User: The target is a DUF6593 domain-containing protein from Colletotrichum.

Target sequence: MPCEVLRVVERLGGAQTTVDRVDLATGHAIPFYVLHGNKDNRTVSVVRADPRAQASGEALGTAKYHSISSKIDVVLRGVPFKMKTNTLGSAHSFEHHGRTYSWSVSNLSLTMSALYFKDAGGNLLARWKKHPDGMMSGSAPTFEVFVPPQSIDMDMVIVTGLAAIEYWTEYKKHSYEALADVFGASMGAEG

Starting binder: SEERDRQIRKAFARFLGANPGIRDFDEAYRRFAAEFPQFTPAELEAQRNQLRFIFRMFHALLAAQ

Predicted starting complex, target first:
């Protein structure tokens, strides 16, 4: 039973992406974060959807990727840290306020349908699902938070989650591109 | 460079296609490095996680056929 549900919604034909907080009683969602990407610089920026925050132009968090390193450089509310992959390449971990967290893929299948957010004790704190109601439903990708929002830094969860999602999306894309000639043209399982 | 990284990824995928019986990533990585000395150990290590993901995807696709 999630305490919070947030949907990643593309708007304006993909020109804007928001993370919308769901009212669990009604199922209605309102924008909570706005995302800005810059693929040329391998960056993503997260801004609160609040009109005052958007007017200021100040990013709540940023993530920057590197072609040579598996590390992701994150700045969250002005505080820099790195997300680092484990030896198996199945997780990114980081430290925040003296605690260690990780985003991981529990199944290394072709679909990469979910990412799991855990503390050092292995407790599941949040989950991202690409297809929350199955692939055919057309539902937006969704974050589920399993602890009260007062007991966890929600900005940390969303910013690092989006960073991990973008990182794994690139790994999946690069893997399909590399394997296309080996398996022929039929590599369109999930894009 | 990005083009160099792409060349390494494509070469590794072709290597796996030519050697589908290798079921251990560390073995695949060592043999790939030996067969492709034009790619330096530092270049390969920088992409090790990406190559591991390609290896896993290759065998998942192979099993699905």
């Amino acid at each position: 039973m999630p305490c919070e549900v947030l949907r990643v919604v593309e708007r304006l034909g993909g020109a804007q992406t928001t993370v919308d907080r769901v009212d669990l009683a009604t199922g209605h969602a309102i924008p909570f974060y706005v995302l800005h990407g810059n693929k040329d610089n391998r960056t993503v920026s997260v801004v609160r959807a609040d009109p005052r925050a958007q007017a200021s132009g100040e990013a709540l968090g940023t993530a920057k990727y590197h072609s040579i390193s598996s590390k992701i450089d994150v700045v969250l509310r002005g505080v820099p840290f790195k997300m680092k992959t484990n030896t198996l390449g199945s997780a990114h971990s980081f430290e925040h306020h003296g605690r260690t967290y990780s985003w991981s893929v529990s199944n290394l299948s072709l679909t990469m349908s979910a990412l799991y957010f855990k503390d050092a004790g292995g407790n599941l704190l949040a989950r991202w699902k690409k297809h929350p109601d199955g692939m055919m439903s057309g539902s937006a990708p969704t974050f589920e938070v399993f602890v009260p929002p007062q007991s966890i830094d929600m900005d940390m969860v969303i910013v690092t989650g989006l960073a991990a999602i973008e990182y794994w999306t690139e790994y999946k894309k690069h893997s399909y591109e590399a394997l296309a000639d080996v398996f022929g043209a039929s590599m369109g399982a999930e894009g | 460079s990005e083009e160099r990284d792409r060349q390494i990824r494509k070469a590794f995928a072709r290597f796996l296609g030519a050697n589908p019986g290798i079921r251990d990533f560390d073995e695949a990585y060592r043999r790939f490095a030996a067969e492709f000395p034009q790619f330096t150990p530092a270049e390969l290590e920088a992409q090790r996680n990406q190559l591991r993901f390609i290896f896993r995807m290759f065998h998942a696709l192979l099993a699905a056929q």

Reply: Every structure and outcome here is computed, with predicted complexes assessed at their interface rather than measured.

User: Are binder mutations alanine 13 to methionine and leucine 61 to tryptophan bad news for binding? Ala13 touches target Ala178 and Leu179; Leu61 touches Leu110, Phe183 and Met187.

Reply: Yes, predicted binding suffers. Met13 adds target Val182 and Phe183, but Trp61 trades Leu110 and Met187 for Leu179. The extra bulk may shift the binder. The starting design remains the parent.

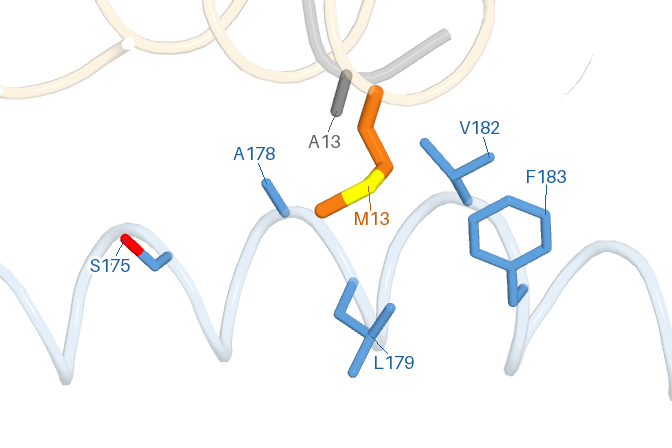
Alanine 13 to methionine near target Ala178, Leu179 and Val182, with the old side chain gray, the new orange and the target blue. Each close-up shows one of several predicted models, with close polar atoms joined by dashes; the discussion ignores those that don't recur across predictions.

User: Do glutamate 2 to lysine, asparagine 49 to serine and phenylalanine 58 to arginine enhance affinity? Glu2 forms a salt bridge with target Arg42, Asn49 contacts Thr85 and Tyr171, and Phe58 meets Leu179, Val182 and Phe183.

Reply: No, predicted affinity is greatly diminished. Lys2 faces target Arg42 with like charge, Ser49 loses the Thr85 hydrogen bond, and Arg58 brings charge into a hydrophobic patch. Any could contribute.

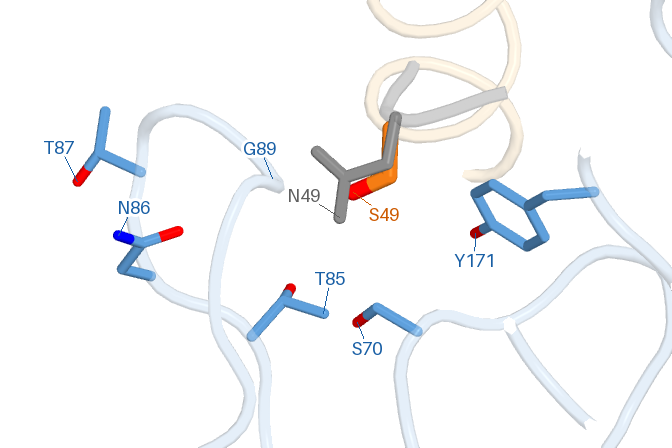
Asparagine 49 to serine near target Thr85 and Tyr171.

User: Tell me whether alanine 13 to tryptophan with isoleucine 54 to methionine binds better or worse. Ala13 lies against target Ala178 and Leu179, Ile54 against Ser175 and Leu179.

Reply: Far worse in the prediction, which yields no reliable complex. Tryptophan may be too large beside this target helix, though Met54 could share the blame.

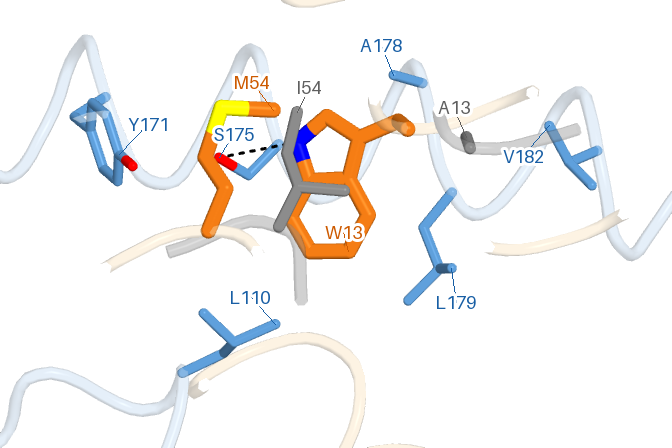
Alanine 13 to tryptophan and isoleucine 54 to methionine near target Ser175, Ala178 and Leu179.

User: Do alanine 46 to leucine and alanine 60 to serine undermine the parent? Ala46 rests on target Ile68, and Ala60 grazes Leu110.

Reply: No, the design keeps pace in predicted binding. Both new residues only brush those same partners, so they probably contribute little. Neither is kept.

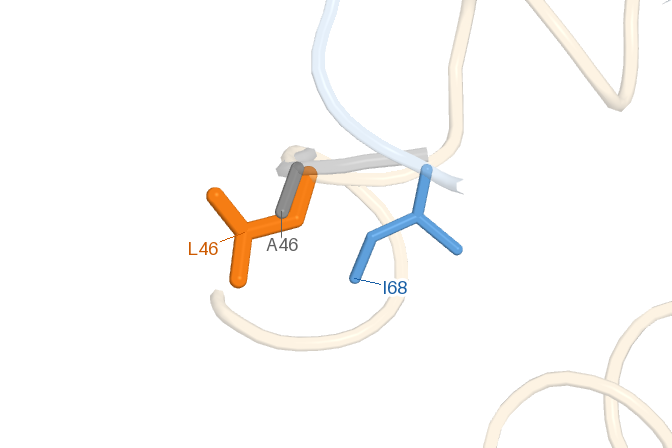
Alanine 46 to leucine beside target Ile68.

User: Sort alanine 13 to leucine with alanine 46 to phenylalanine: stronger binder, weaker binder or no change? The alanines touch target Ala178 and Leu179, and Ile68, respectively.

Reply: A much weaker predicted binder, with no dependable placement. Every design enlarging position 13 has lost ground, suggesting limited room, although each carries another mutation.

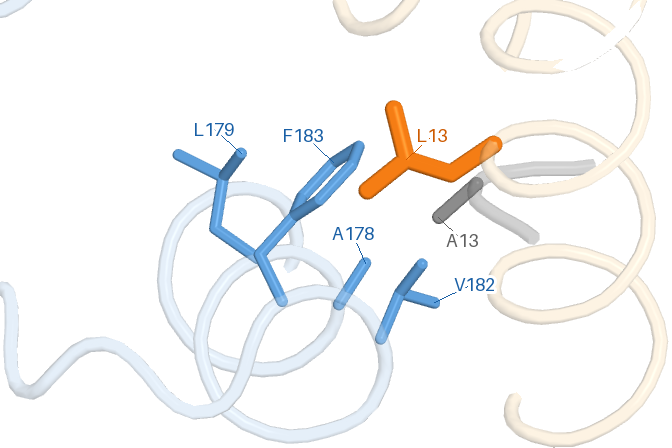
Alanine 13 to leucine near target Ala178, Leu179 and Val182.

User: Real talk, are glutamine 50 to tyrosine and isoleucine 54 to tyrosine bad news? Gln50 hydrogen-bonds to target Ser175 and the Tyr171 backbone; Ile54 touches Ser175 and Leu179.

Reply: Yes, predicted binding suffers badly, and the binder's position becomes uncertain. Large rings on successive helical turns may crowd the target, but either alone could be responsible.

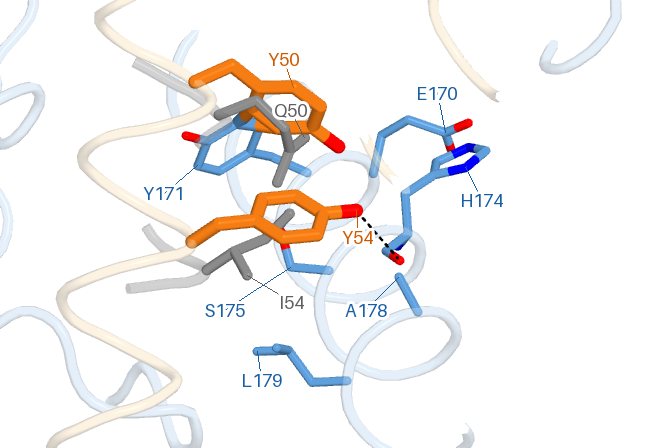
Glutamine 50 to tyrosine and isoleucine 54 to tyrosine near target Tyr171, Ser175 and Leu179.

User: Is affinity enhanced by phenylalanine 53 to tyrosine with leucine 62 to isoleucine? Phe53 contacts target Trp168, Tyr171, Lys172 and Ser175; Leu62 contacts Phe183.

Reply: No, predicted affinity is comparable. Tyr53 retains those neighbors and adds target Leu108, while Ile62 still meets Phe183. Preserving the ring and the hydrophobic side chain probably preserves the fit. The parent stays.

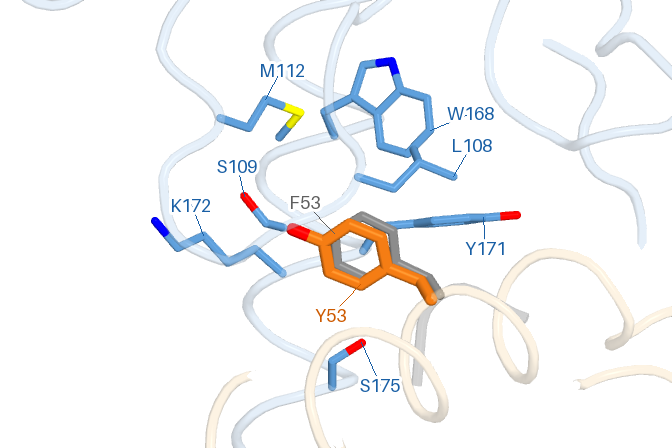
Phenylalanine 53 to tyrosine near target Leu108, Trp168 and Tyr171.

User: Better or worse with alanine 13 to glycine, isoleucine 54 to valine and methionine 57 to leucine? All touch target Leu179; Ala13 also meets Ala178, Ile54 Ser175, and Met57 Leu110, Ser175 and Tyr176.

Reply: Better, by prediction, and this becomes the parent. Gly13 only skims the target, Val54 adds Ala178, and Leu57 keeps the old partners except Leu110. Binder Arg14 gains a salt bridge to target Asp181. Shorter side chains may let the helices settle closer, but no mutation can be credited alone.

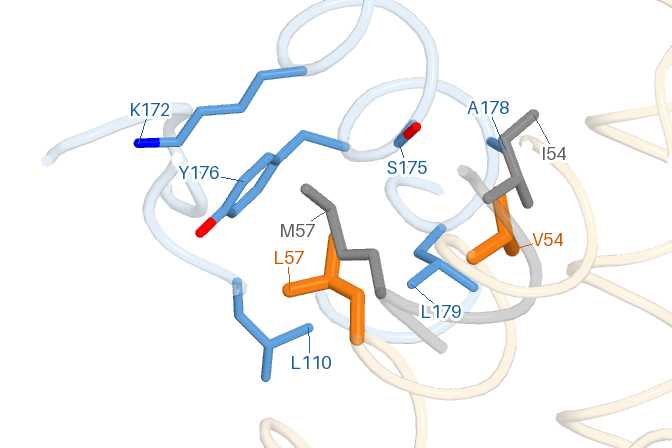
Methionine 57 to leucine and isoleucine 54 to valine near target Ser175, Tyr176 and Leu179.

User: Do asparagine 49 to glutamate and phenylalanine 58 to isoleucine undermine this parent? Asn49 now hydrogen-bonds with target Tyr171 and the Leu88 backbone; Phe58 contacts Leu179, Val182 and Phe183.

Reply: Yes, they severely undermine predicted binding, leaving no trustworthy arrangement. Glutamate's side chain cannot donate hydrogen bonds as asparagine's does, and isoleucine lacks the broad ring, so either loss might matter.

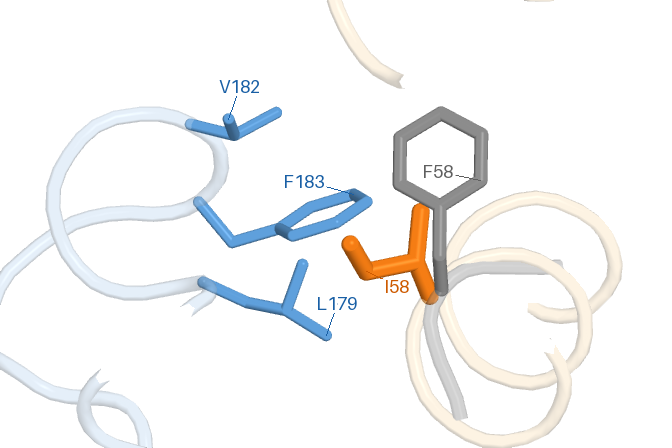
Phenylalanine 58 to isoleucine, overlaid on the parent's pose, near target Leu179, Val182 and Phe183.

User: Stronger, weaker or unchanged with arginine 4 to lysine and glutamine 50 to phenylalanine? Arg4 has no lasting target contact; Gln50 hydrogen-bonds with target Tyr171 and Ser175.

Reply: A stronger predicted binder, and the new parent. Phe50 nestles among target Ile68, Tyr171, His174 and Ser175, while Lys4 makes no stable contact. The ring is the likelier cause, with broader packing outweighing lost hydrogen bonding. That also casts suspicion on Tyr54 in the double-tyrosine design.

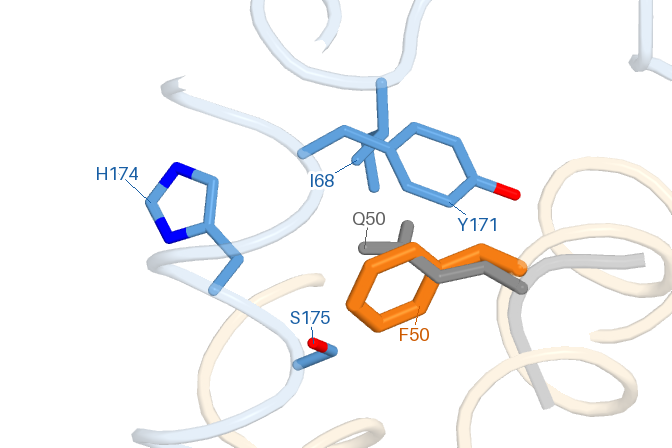
Glutamine 50 to phenylalanine among target Ile68, Tyr171, His174 and Ser175.

User: Are lysine 10 to arginine and phenylalanine 53 to leucine bad news? Lys10 pairs with target Asp181, and Phe53 now touches Leu110, Met112, Tyr171 and Ser175.

Reply: Yes, predicted binding drops sharply. Arg10 keeps the salt bridge, but Leu53 reaches only target Trp168 and Tyr171. Since tyrosine was tolerated here, the missing aromatic ring is the likelier problem.

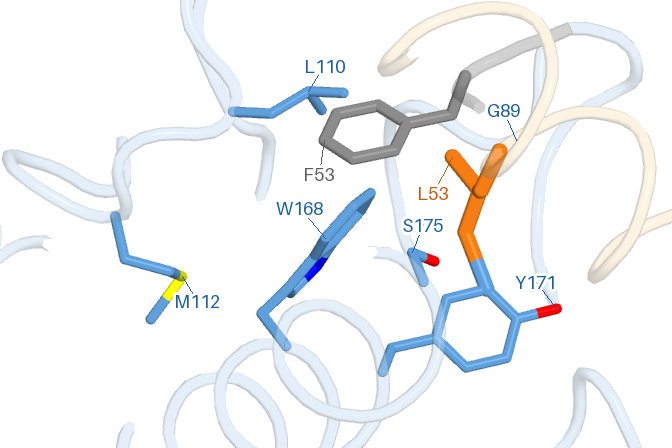
Phenylalanine 53 to leucine near target Leu110, Met112, Trp168 and Tyr171.

User: Do arginine 9 to alanine and alanine 46 to arginine enhance affinity over the parent? Arg9 leans on target His174; Ala46 no longer contacts the target consistently.

Reply: Yes, predicted affinity is enhanced, and both are carried forward. Ala9 grazes target Ala178, and Arg46 finds no regular partner, so their own contacts don't explain it. Binder Arg6 now touches and hydrogen-bonds to target His174, perhaps using vacated space, despite nearing the positive Arg42.

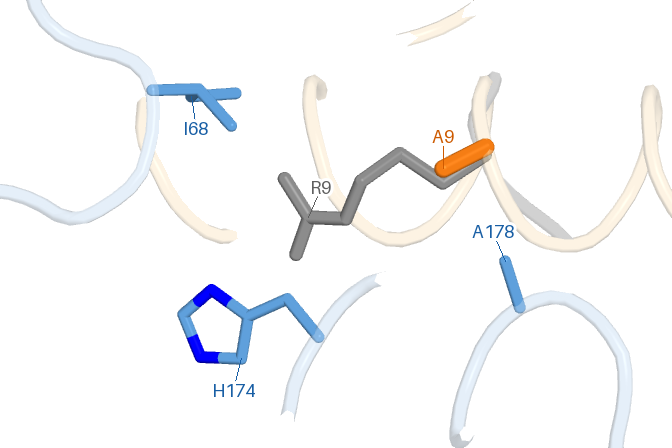
Arginine 9 to alanine near target His174 and Ala178.

User: Better or worse with arginine 6 to glutamine, phenylalanine 53 to arginine and leucine 61 to tryptophan? Arg6 engages target His174 near Arg42, Phe53 meets Leu110, Met112, Tyr171 and Ser175, and Leu61 meets Phe183 and Met187.

Reply: Worse, as modelled. Gln6 loses the His174 hydrogen bond, Arg53 bonds to the target's Ser109 backbone but leaves Leu110 and Ser175, and Trp61 trades Met187 for Val182. Binder Phe58 and Leu62 both lose target Phe183, possibly displaced by the tryptophan.

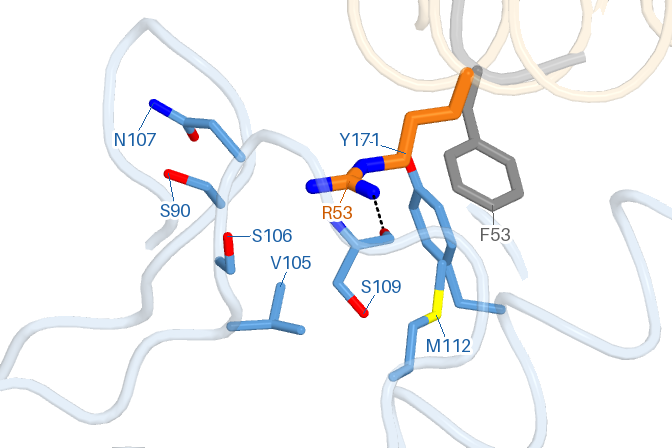
Phenylalanine 53 to arginine near target Ser109, Met112 and Tyr171.

User: Do arginine 56 to histidine and leucine 57 to lysine undermine the parent? Arg56 hydrogen-bonds to the target's Leu108 backbone and touches Leu110; Leu57 contacts Ser175, Tyr176 and Leu179.

Reply: Yes, predicted binding weakens. His56 loses its hold, probably being too short. Lys57 keeps the contacts and adds target Leu110, but charge likely suits this largely nonpolar site poorly.

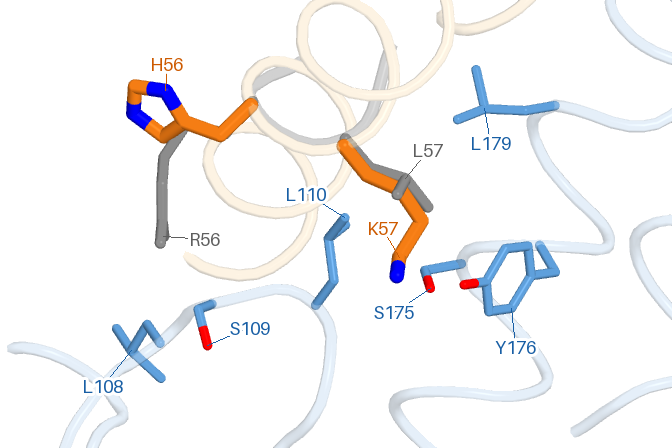
Leucine 57 to lysine and arginine 56 to histidine near target Leu108, Leu110 and Tyr176.

User: Sort arginine 6 to serine, valine 54 to tyrosine and leucine 61 to methionine: stronger, weaker or no change? Arg6 engages target His174, Val54 touches Ser175, Ala178 and Leu179, and Leu61 touches Phe183 and Met187.

Reply: Much weaker in the prediction, with no credible docking. Both designs containing Tyr54 fare this way, suggesting a cramped site, though the other mutations may contribute.

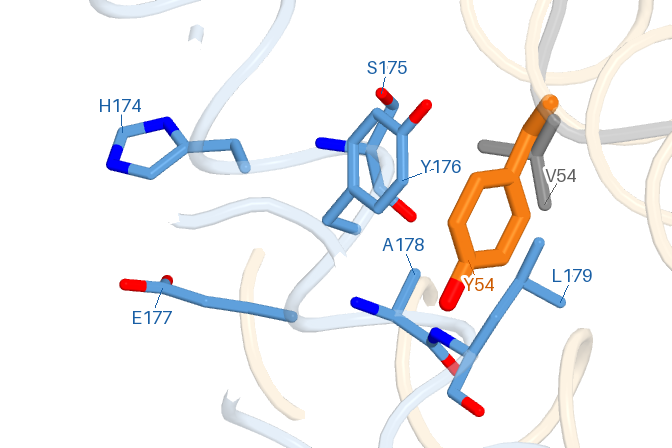
Valine 54 to tyrosine, overlaid on the parent's pose, near target Ser175, Ala178 and Leu179.

User: Which design is best overall, and what does this target want?

Reply: The best carries Lys4, Ala9, Gly13, Arg46, Phe50, Val54 and Leu57. Its interface is confidently modelled, and its predicted binding far exceeds the starting design's.

Best binder: SEEKDRQIAKAFGRFLGANPGIRDFDEAYRRFAAEFPQFTPAELERQRNFLRFVFRLFHALLAAQ

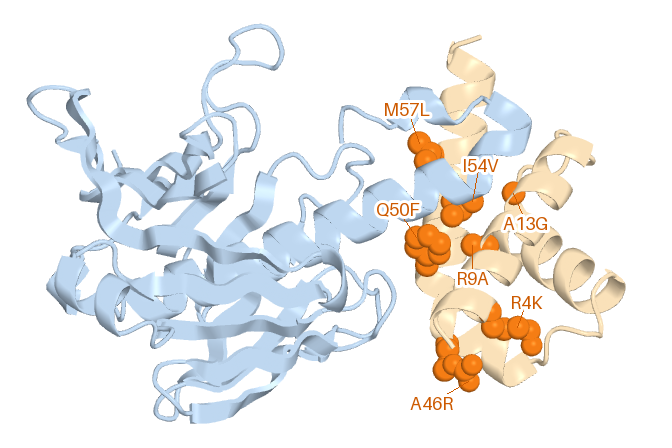
The whole complex, target pale blue and binder pale orange, with side chains that differ from the start as orange spheres.

The predictions favor close hydrophobic packing along the target helix from Tyr171 to Met187. Binder positions 50 and 53 suit aromatic rings around target Tyr171, compact Val54 and Leu57 cover Ser175 and Leu179, and Phe58, Leu61 and Leu62 gather around Phe183. Small residues appear to suit binder positions 9 and 13.

Polar contacts border this core: binder Glu2 with target Arg42, Arg6 with His174, Arg14 with Asp181, and Asn49 and Arg56 with the backbones of Thr87 and Leu108.

The predictions disfavor designs with bulk at binder positions 13 or 54, tryptophan at 61, no ring at 53 or 58, or positive charge at 2 or 57. Because these mutations all come in combinations, each individual preference remains an inference.